# Changing a minibinder against a CO dehydrogenase flavoprotein domain

An arginine stands out from an alanine-rich sheet on the target, offering both a charge to pair with and a long side chain to lean against. The target is a CO dehydrogenase flavoprotein C-terminal domain-containing protein from Actinomycetes.

Target sequence: MRDRQSYQFALASAAVALDIVAGTIRGARVAVGGVATVPWRLPAVERELQGRPIDAGLFRRAGELSVAGAQPLRENGFKVELLQRTVERQLATVAAMP

Starting minibinder, 71 residues: MRLFIFKEKEGREGLSEAAREIIREMEKIMEEFAKERPDSLIRVAPAFILPDPDGEDPVLFFRIAFKAAKN

A model of the two together, with the target as the first chain:
Amino acid sequence: MRDRQSYQFALASAAVALDIVAGTIRGARVAVGGVATVPWRLPAVERELQGRPIDAGLFRRAGELSVAGAQPLRENGFKVELLQRTVERQLATVAAMP
Amino acid sequence: MRLFIFKEKEGREGLSEAAREIIREMEKIMEEFAKERPDSLIRVAPAFILPDPDGEDPVLFFRIAFKAAKN
Repeated sequence: MRDRQSYQFALASAAVALDIVAGTIRGARVAVGGVATVPWRLPAVERELQGRPIDAGLFRRAGELSVAGAQPLRENGFKVELLQRTVERQLATVAAMP
Repeated sequence: MRLFIFKEKEGREGLSEAAREIIREMEKIMEEFAKERPDSLIRVAPAFILPDPDGEDPVLFFRIAFKAAKN
């Protein structure tokens, strides 16, 4: 069964940007949002990334941190996990760019 | 400075006004980061807008620009 309204509303969103020099993250910008929410930056995640070398474990922790404590409504726990994995995946994708 | 624009997979015409606003705000946040670091190579991942759990792969709606990239 398909929910046609899913195309009308964002279910979850995340965007990441990294300033990488010689394998080290010099700066990061991480923002997330969900349905009916204005995106917001995640400074704690940005700070966790800054100054660190590229590392899959770091990106996993960043994903976990991105969803910690910022959930006013928890009706759909799977969307939290999707967002966490999305942030991790986006960071790995950015780090692999030429 | 090199600018890359990835095409939207689903197109914005099918997105709600709220979804389009979220995309615009994400783009603004990333553009400001790139402007703060004009001499740096900034790598930006696309914004994801994920579908409901109907079992399909995530649908990516993105528009990406590399600003201040060095060759």

The binder's first helix crosses that arginine, Arg29, while its second strand pairs with the edge of the target's sheet. All structures and outcomes here are computed predictions, untested by experiment.

## R37W and F61M

Binder loop residue Arg37 forms a salt bridge with target Asp19; Phe61, in the third strand, has no steady contact. Replacing both is predicted to diminish binding. No reliable pose emerges, possibly because tryptophan cannot supply the charge pairing.

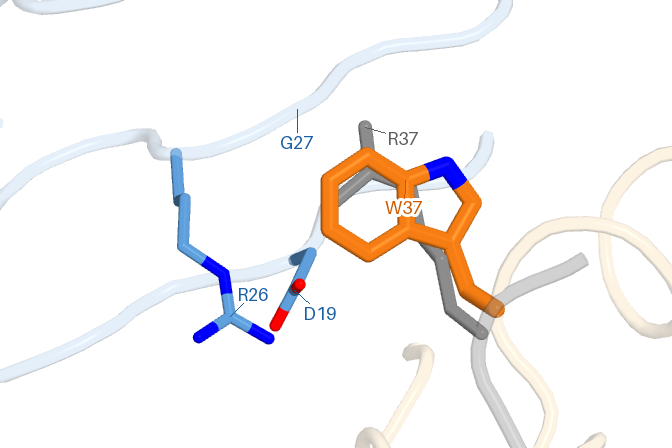
R37W near target Asp19 and Arg26, with the old side chain gray, the new one orange and target residues blue. Here and below, any dashes link polar atoms that lie close in one sampled model; some don't hold up in repeat predictions, and the text doesn't count them.

## L15H and P58D

Neither the binder's loop residue Leu15 nor its third-strand Pro58 steadily touches the target. Predicted binding is essentially unchanged, so the starting design stays. The replacements also find no partner, and binder Arg43 loses its hydrogen bond to target Met97 at little apparent cost.

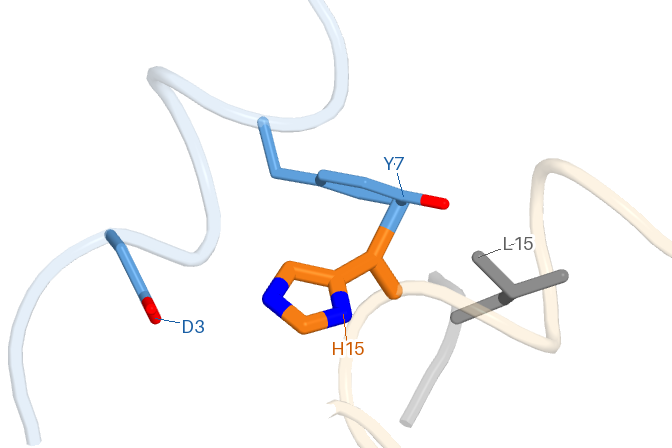
L15H with target Asp3 and Tyr7.

## E10P, F33Y and R43L

Binder Glu10 has no steady contact, helix residue Phe33 covers target Ala17, Leu18 and Gly27 through Arg29, and second-strand Arg43 meets target Leu18 and Met97. This mutant is predicted to diminish binding. Its placement is uncertain, and the three effects cannot be separated.

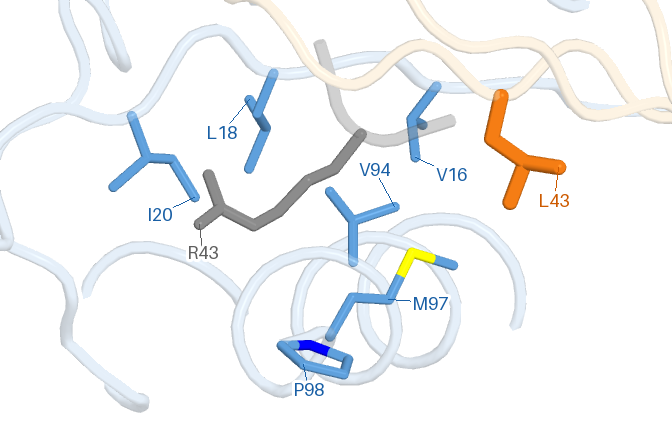
R43L laid onto the earlier pose, near target Leu18 and Met97.

## F33W, R37I and L50I

These changes alter Phe33 over the target's sheet, Arg37 beside target Asp19, and second-strand Leu50, which contacts target Ala12 and Leu82. Together they are predicted to diminish binding. With no dependable pose, ring bulk and the missing salt bridge are only candidate causes.

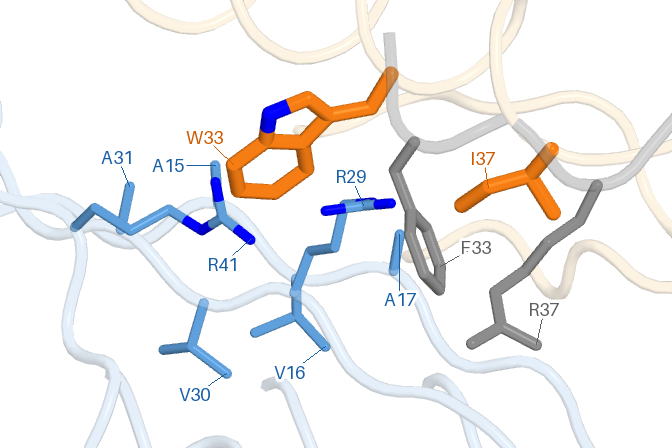
F33W and R37I with target Ala17, Arg29 and Ala31.

## R43L

Binder Arg43 pairs its backbone with target Leu18 and rests against Met97. Leucine alone is predicted to diminish binding, leaving no convincing pose. Since leucine can make the same backbone bonds, arginine's reach or polarity probably matters.

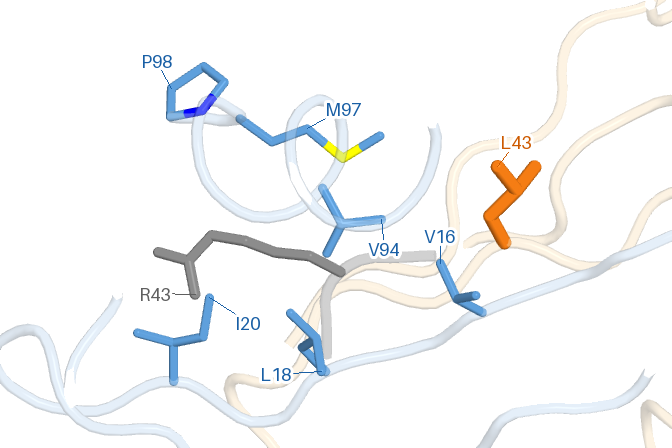
R43L overlaid on the earlier pose, among target Leu18, Val94 and Met97.

## G14L, R37E and P51F

Binder loop residue Gly14 lacks a steady partner, Arg37 pairs with target Asp19, and second-strand Pro51 grazes target Leu11. The combination is predicted to diminish binding sharply. The pose is unresolved, though glutamate could plausibly repel Asp19.

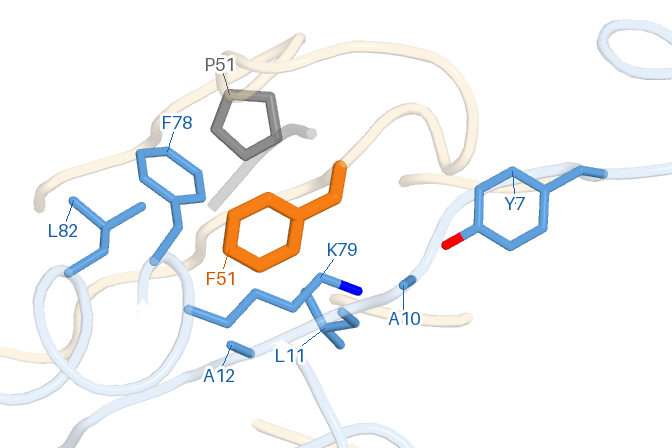
P51F near target Leu11, Phe78 and Leu82.

## E36R and R43Q

Glu36, on the binder's helix, forms a salt bridge with target Arg29, while Arg43 contacts target Leu18 and Met97. Predicted binding diminishes greatly, and no trustworthy pose remains. Facing Arg29 with another positive charge may compound the loss of Arg43.

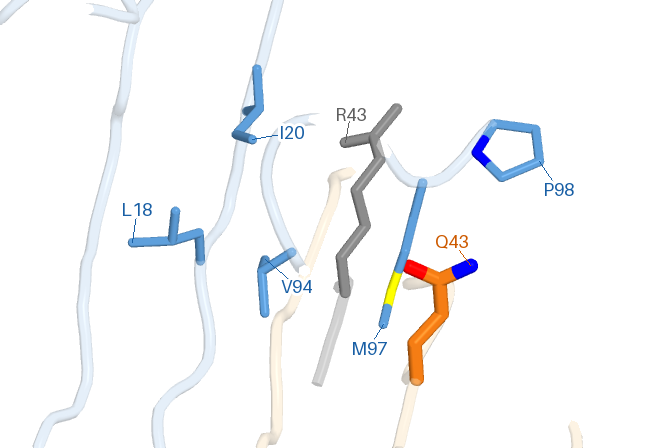
R43Q laid onto the earlier pose, beside target Leu18 and Met97.

## A47R and P51R

In the binder's second strand, Ala47 only brushes target Ala14, Ala15 and Gln90, and Pro51 skims target Leu11. Two arginines are predicted to boost binding, making this the best design so far.

Arg47 forms a backbone hydrogen bond with target Ala14 and lies against Thr86, Arg89 and Gln90, despite Arg89's like charge. Arg51 pairs its backbone with target Phe9. Removing proline frees a backbone NH and may let the strand realign, but neither change is tested alone.

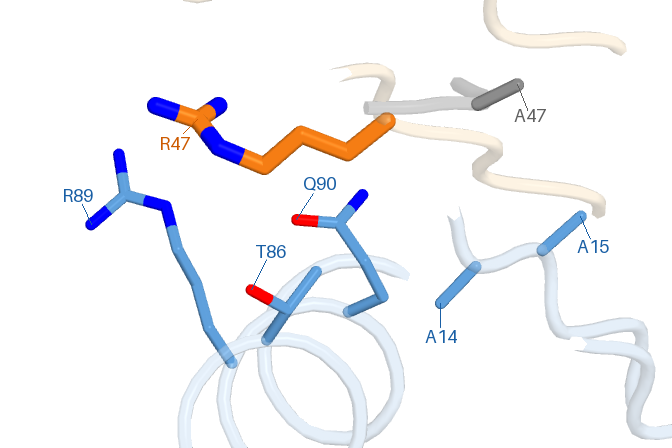
A47R with target Ala14, Thr86, Arg89 and Gln90.

## I29V and R37G

Binder helix residue Ile29 touches target Arg29, Ala31, Pro39 and Arg41; Arg37 holds target Asp19. Shortening both is predicted to diminish binding severely. No clear pose results, perhaps because nonpolar contact and a salt bridge are given up together.

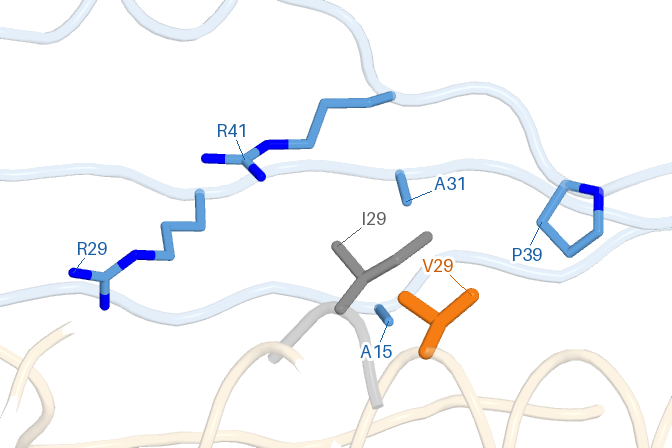
I29V among target Arg29, Ala31, Pro39 and Arg41.

## M26H, L50F and D54E

Met26, on the binder's helix, sits over target Ser13 through Ala15, Ala31, Val32 and Pro39. Binder Leu50 now touches target Ala10, and loop residue Asp54 has no steady contact. The mutant is predicted to boost binding, and all three changes carry forward.

His26 keeps most of methionine's contacts, Phe50 reaches target Phe9 as well as Ala10, and Glu54 stays free. Added aromatic contact may explain the gain, though the credit cannot be divided.

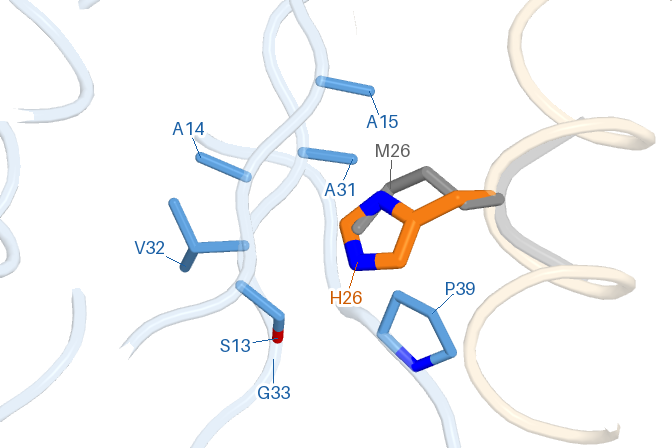
M26H over target Ala14, Ala15, Ala31 and Pro39.

## I29L, R43I and R47S

Binder Ile29 lies between target Arg29 and Pro39, Arg43 meets target Leu18 and Met97, and Arg47 leans on the target helix around Gln90. A large drop in binding is predicted. The pose is indeterminate; losing both long arginine side chains may weaken the strand's hold.

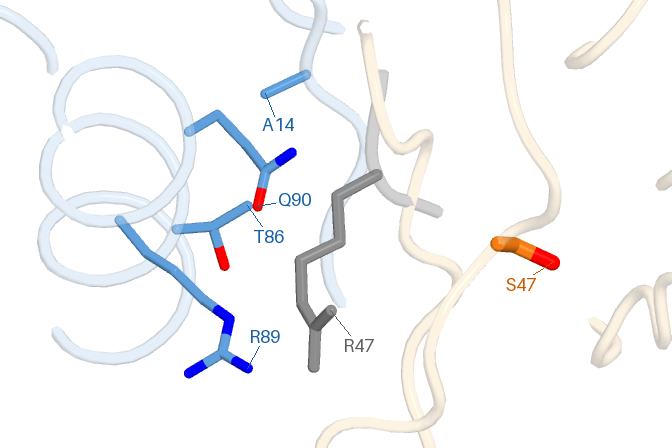
R47S placed on the earlier pose, near target Thr86, Arg89 and Gln90.

## F33W

Binder Phe33 occupies the patch around target Ala17 and Gly27. Enlarging its ring is predicted to diminish binding. Tryptophan keeps the same partners, but binder Ile29 loses target Arg29 and Ala31, suggesting that the extra bulk displaces the helix.

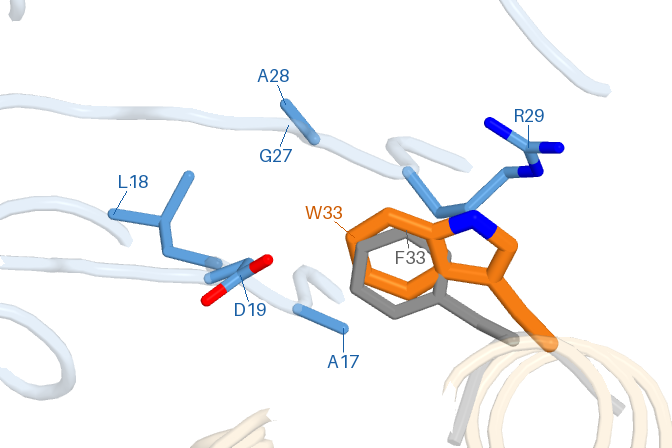
F33W against target Ala17, Gly27 and Arg29.

## F48W

Phe48, in the binder's second strand, rests on target Ser13. Tryptophan here is predicted to diminish binding. It still touches Ser13, and binder Arg51 gains contact with target Phe9, so the contacts do not explain the decline.

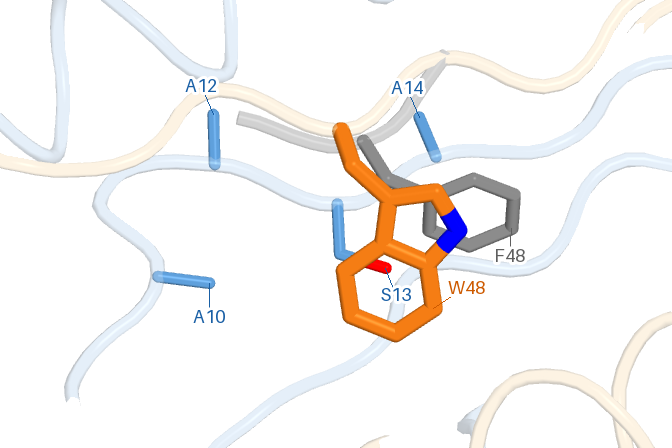
F48W beside target Ala12, Ser13 and Ala14.

## I42H, V44F and R51V

Binder loop residue Ile42 touches target Asp19. Along the following strand, Val44 meets target Ala17, and Arg51 now only grazes target Phe9 and Leu11. Changing all three is predicted to diminish binding strongly. No credible pose appears; phenylalanine may be too bulky beside the paired strands.

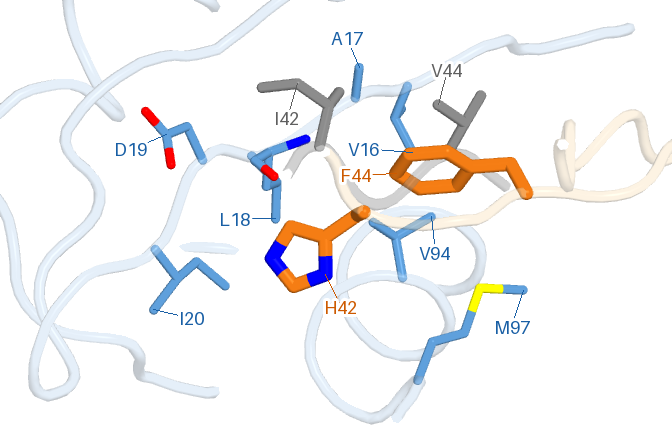
V44F and I42H near target Ala17, Leu18 and Asp19.

## I22L

Binder helix residue Ile22 now scarcely reaches target Ser13, Thr37 and Pro39. Leucine is predicted to boost binding and joins the best design so far. It settles against Pro39, probably because branching farther from the backbone suits that gap; leucine also favors helices.

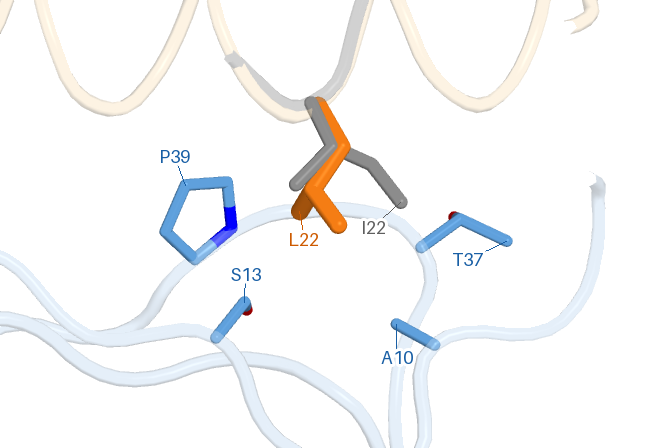
I22L with target Ser13, Thr37 and Pro39.

## G14E, P53G and L60T

In the binder's loops, Gly14 now pairs its backbone with target Tyr7, and Pro53 touches target Gln5 and Tyr7. Third-strand Leu60 has no steady partner. These changes are predicted to diminish binding. None of the replacements holds a contact, suggesting that the original loop shapes help engage Tyr7.

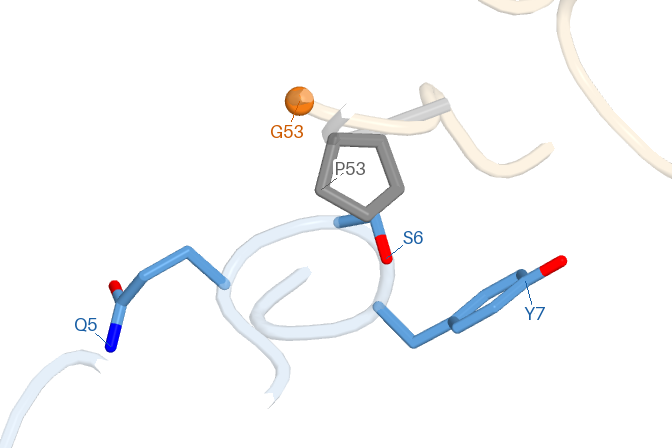
P53G beside target Gln5, Ser6 and Tyr7.

## L22V, F33P and F61E

Binder Leu22 contacts target Pro39, Phe33 covers the target's Ala17 patch, and Phe61 now touches target Tyr7. Predicted binding diminishes steeply. Val22 makes only glancing contact, Pro33 retains just target Arg29, and Glu61 disengages as the backbone bonds to Tyr7 vanish. Proline may also distort the helix.

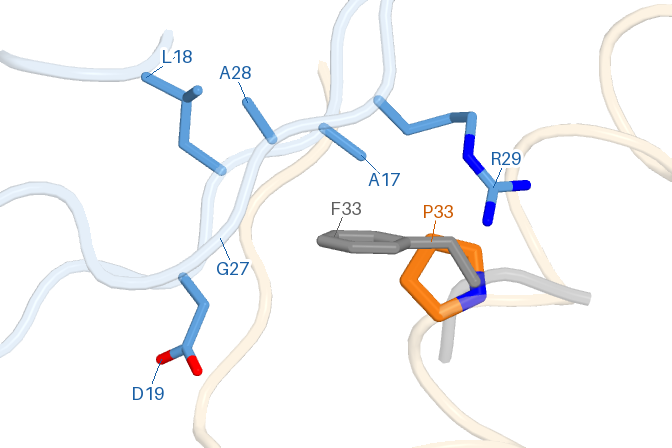
F33P over target Ala17, Gly27 and Arg29.

## A18E and P53G

Binder helix residue Ala18 has no steady contact, while Pro53 lies against target Gln5 and Tyr7. The pair is predicted to diminish binding. Glu18 reaches target Thr37, but Gly53 lets go, and binder Gly14 and Ser16 lose their backbone pairing with Tyr7. A floppier loop could explain both mutants containing P53G, though neither isolates it.

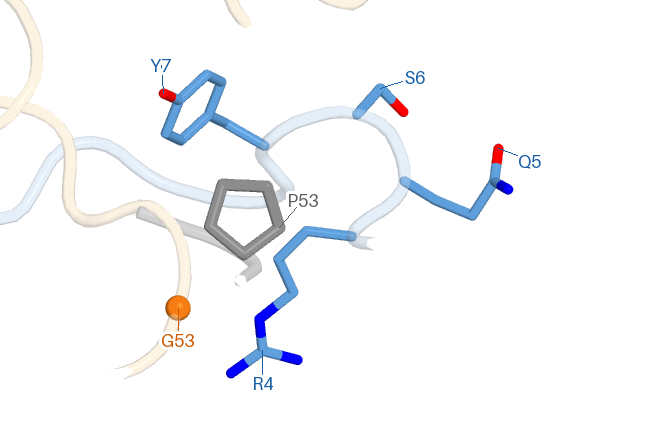
P53G with target Arg4 through Tyr7.

## What this target wants

The best design overall carries I22L, M26H, A47R, L50F, P51R and D54E. It is predicted to bind far better than the start, with a confidently modelled interface.

Final sequence: MRLFIFKEKEGREGLSEAARELIREHEKIMEEFAKERPDSLIRVAPRFIFRDPEGEDPVLFFRIAFKAAKN

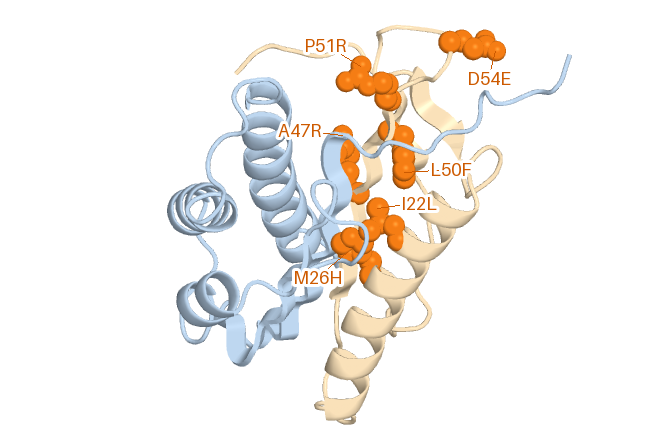
The final complex, with the target pale blue, the binder pale orange and changed side chains as orange spheres.

The predictions favor a binder helix fitted closely to the target's sheet: leucine at 22 against target Pro39, histidine or methionine at 26, isoleucine at 29 and phenylalanine at 33. Nearby, they favor complementary charges, with binder Glu36 facing target Arg29 and binder Arg37 facing target Asp19.

Along the binder's second strand, they favor extended backbone pairing with arginines at 43, 47 and 51 and phenylalanines at 48 and 50. Binder Gly14, Pro53 and Phe61 gather around target Tyr7.

Single changes argue against tryptophan at 33 or 48 and leucine at 43. Combined changes suggest, less certainly, avoiding broken salt bridges, proline within the helix and glycine at 53.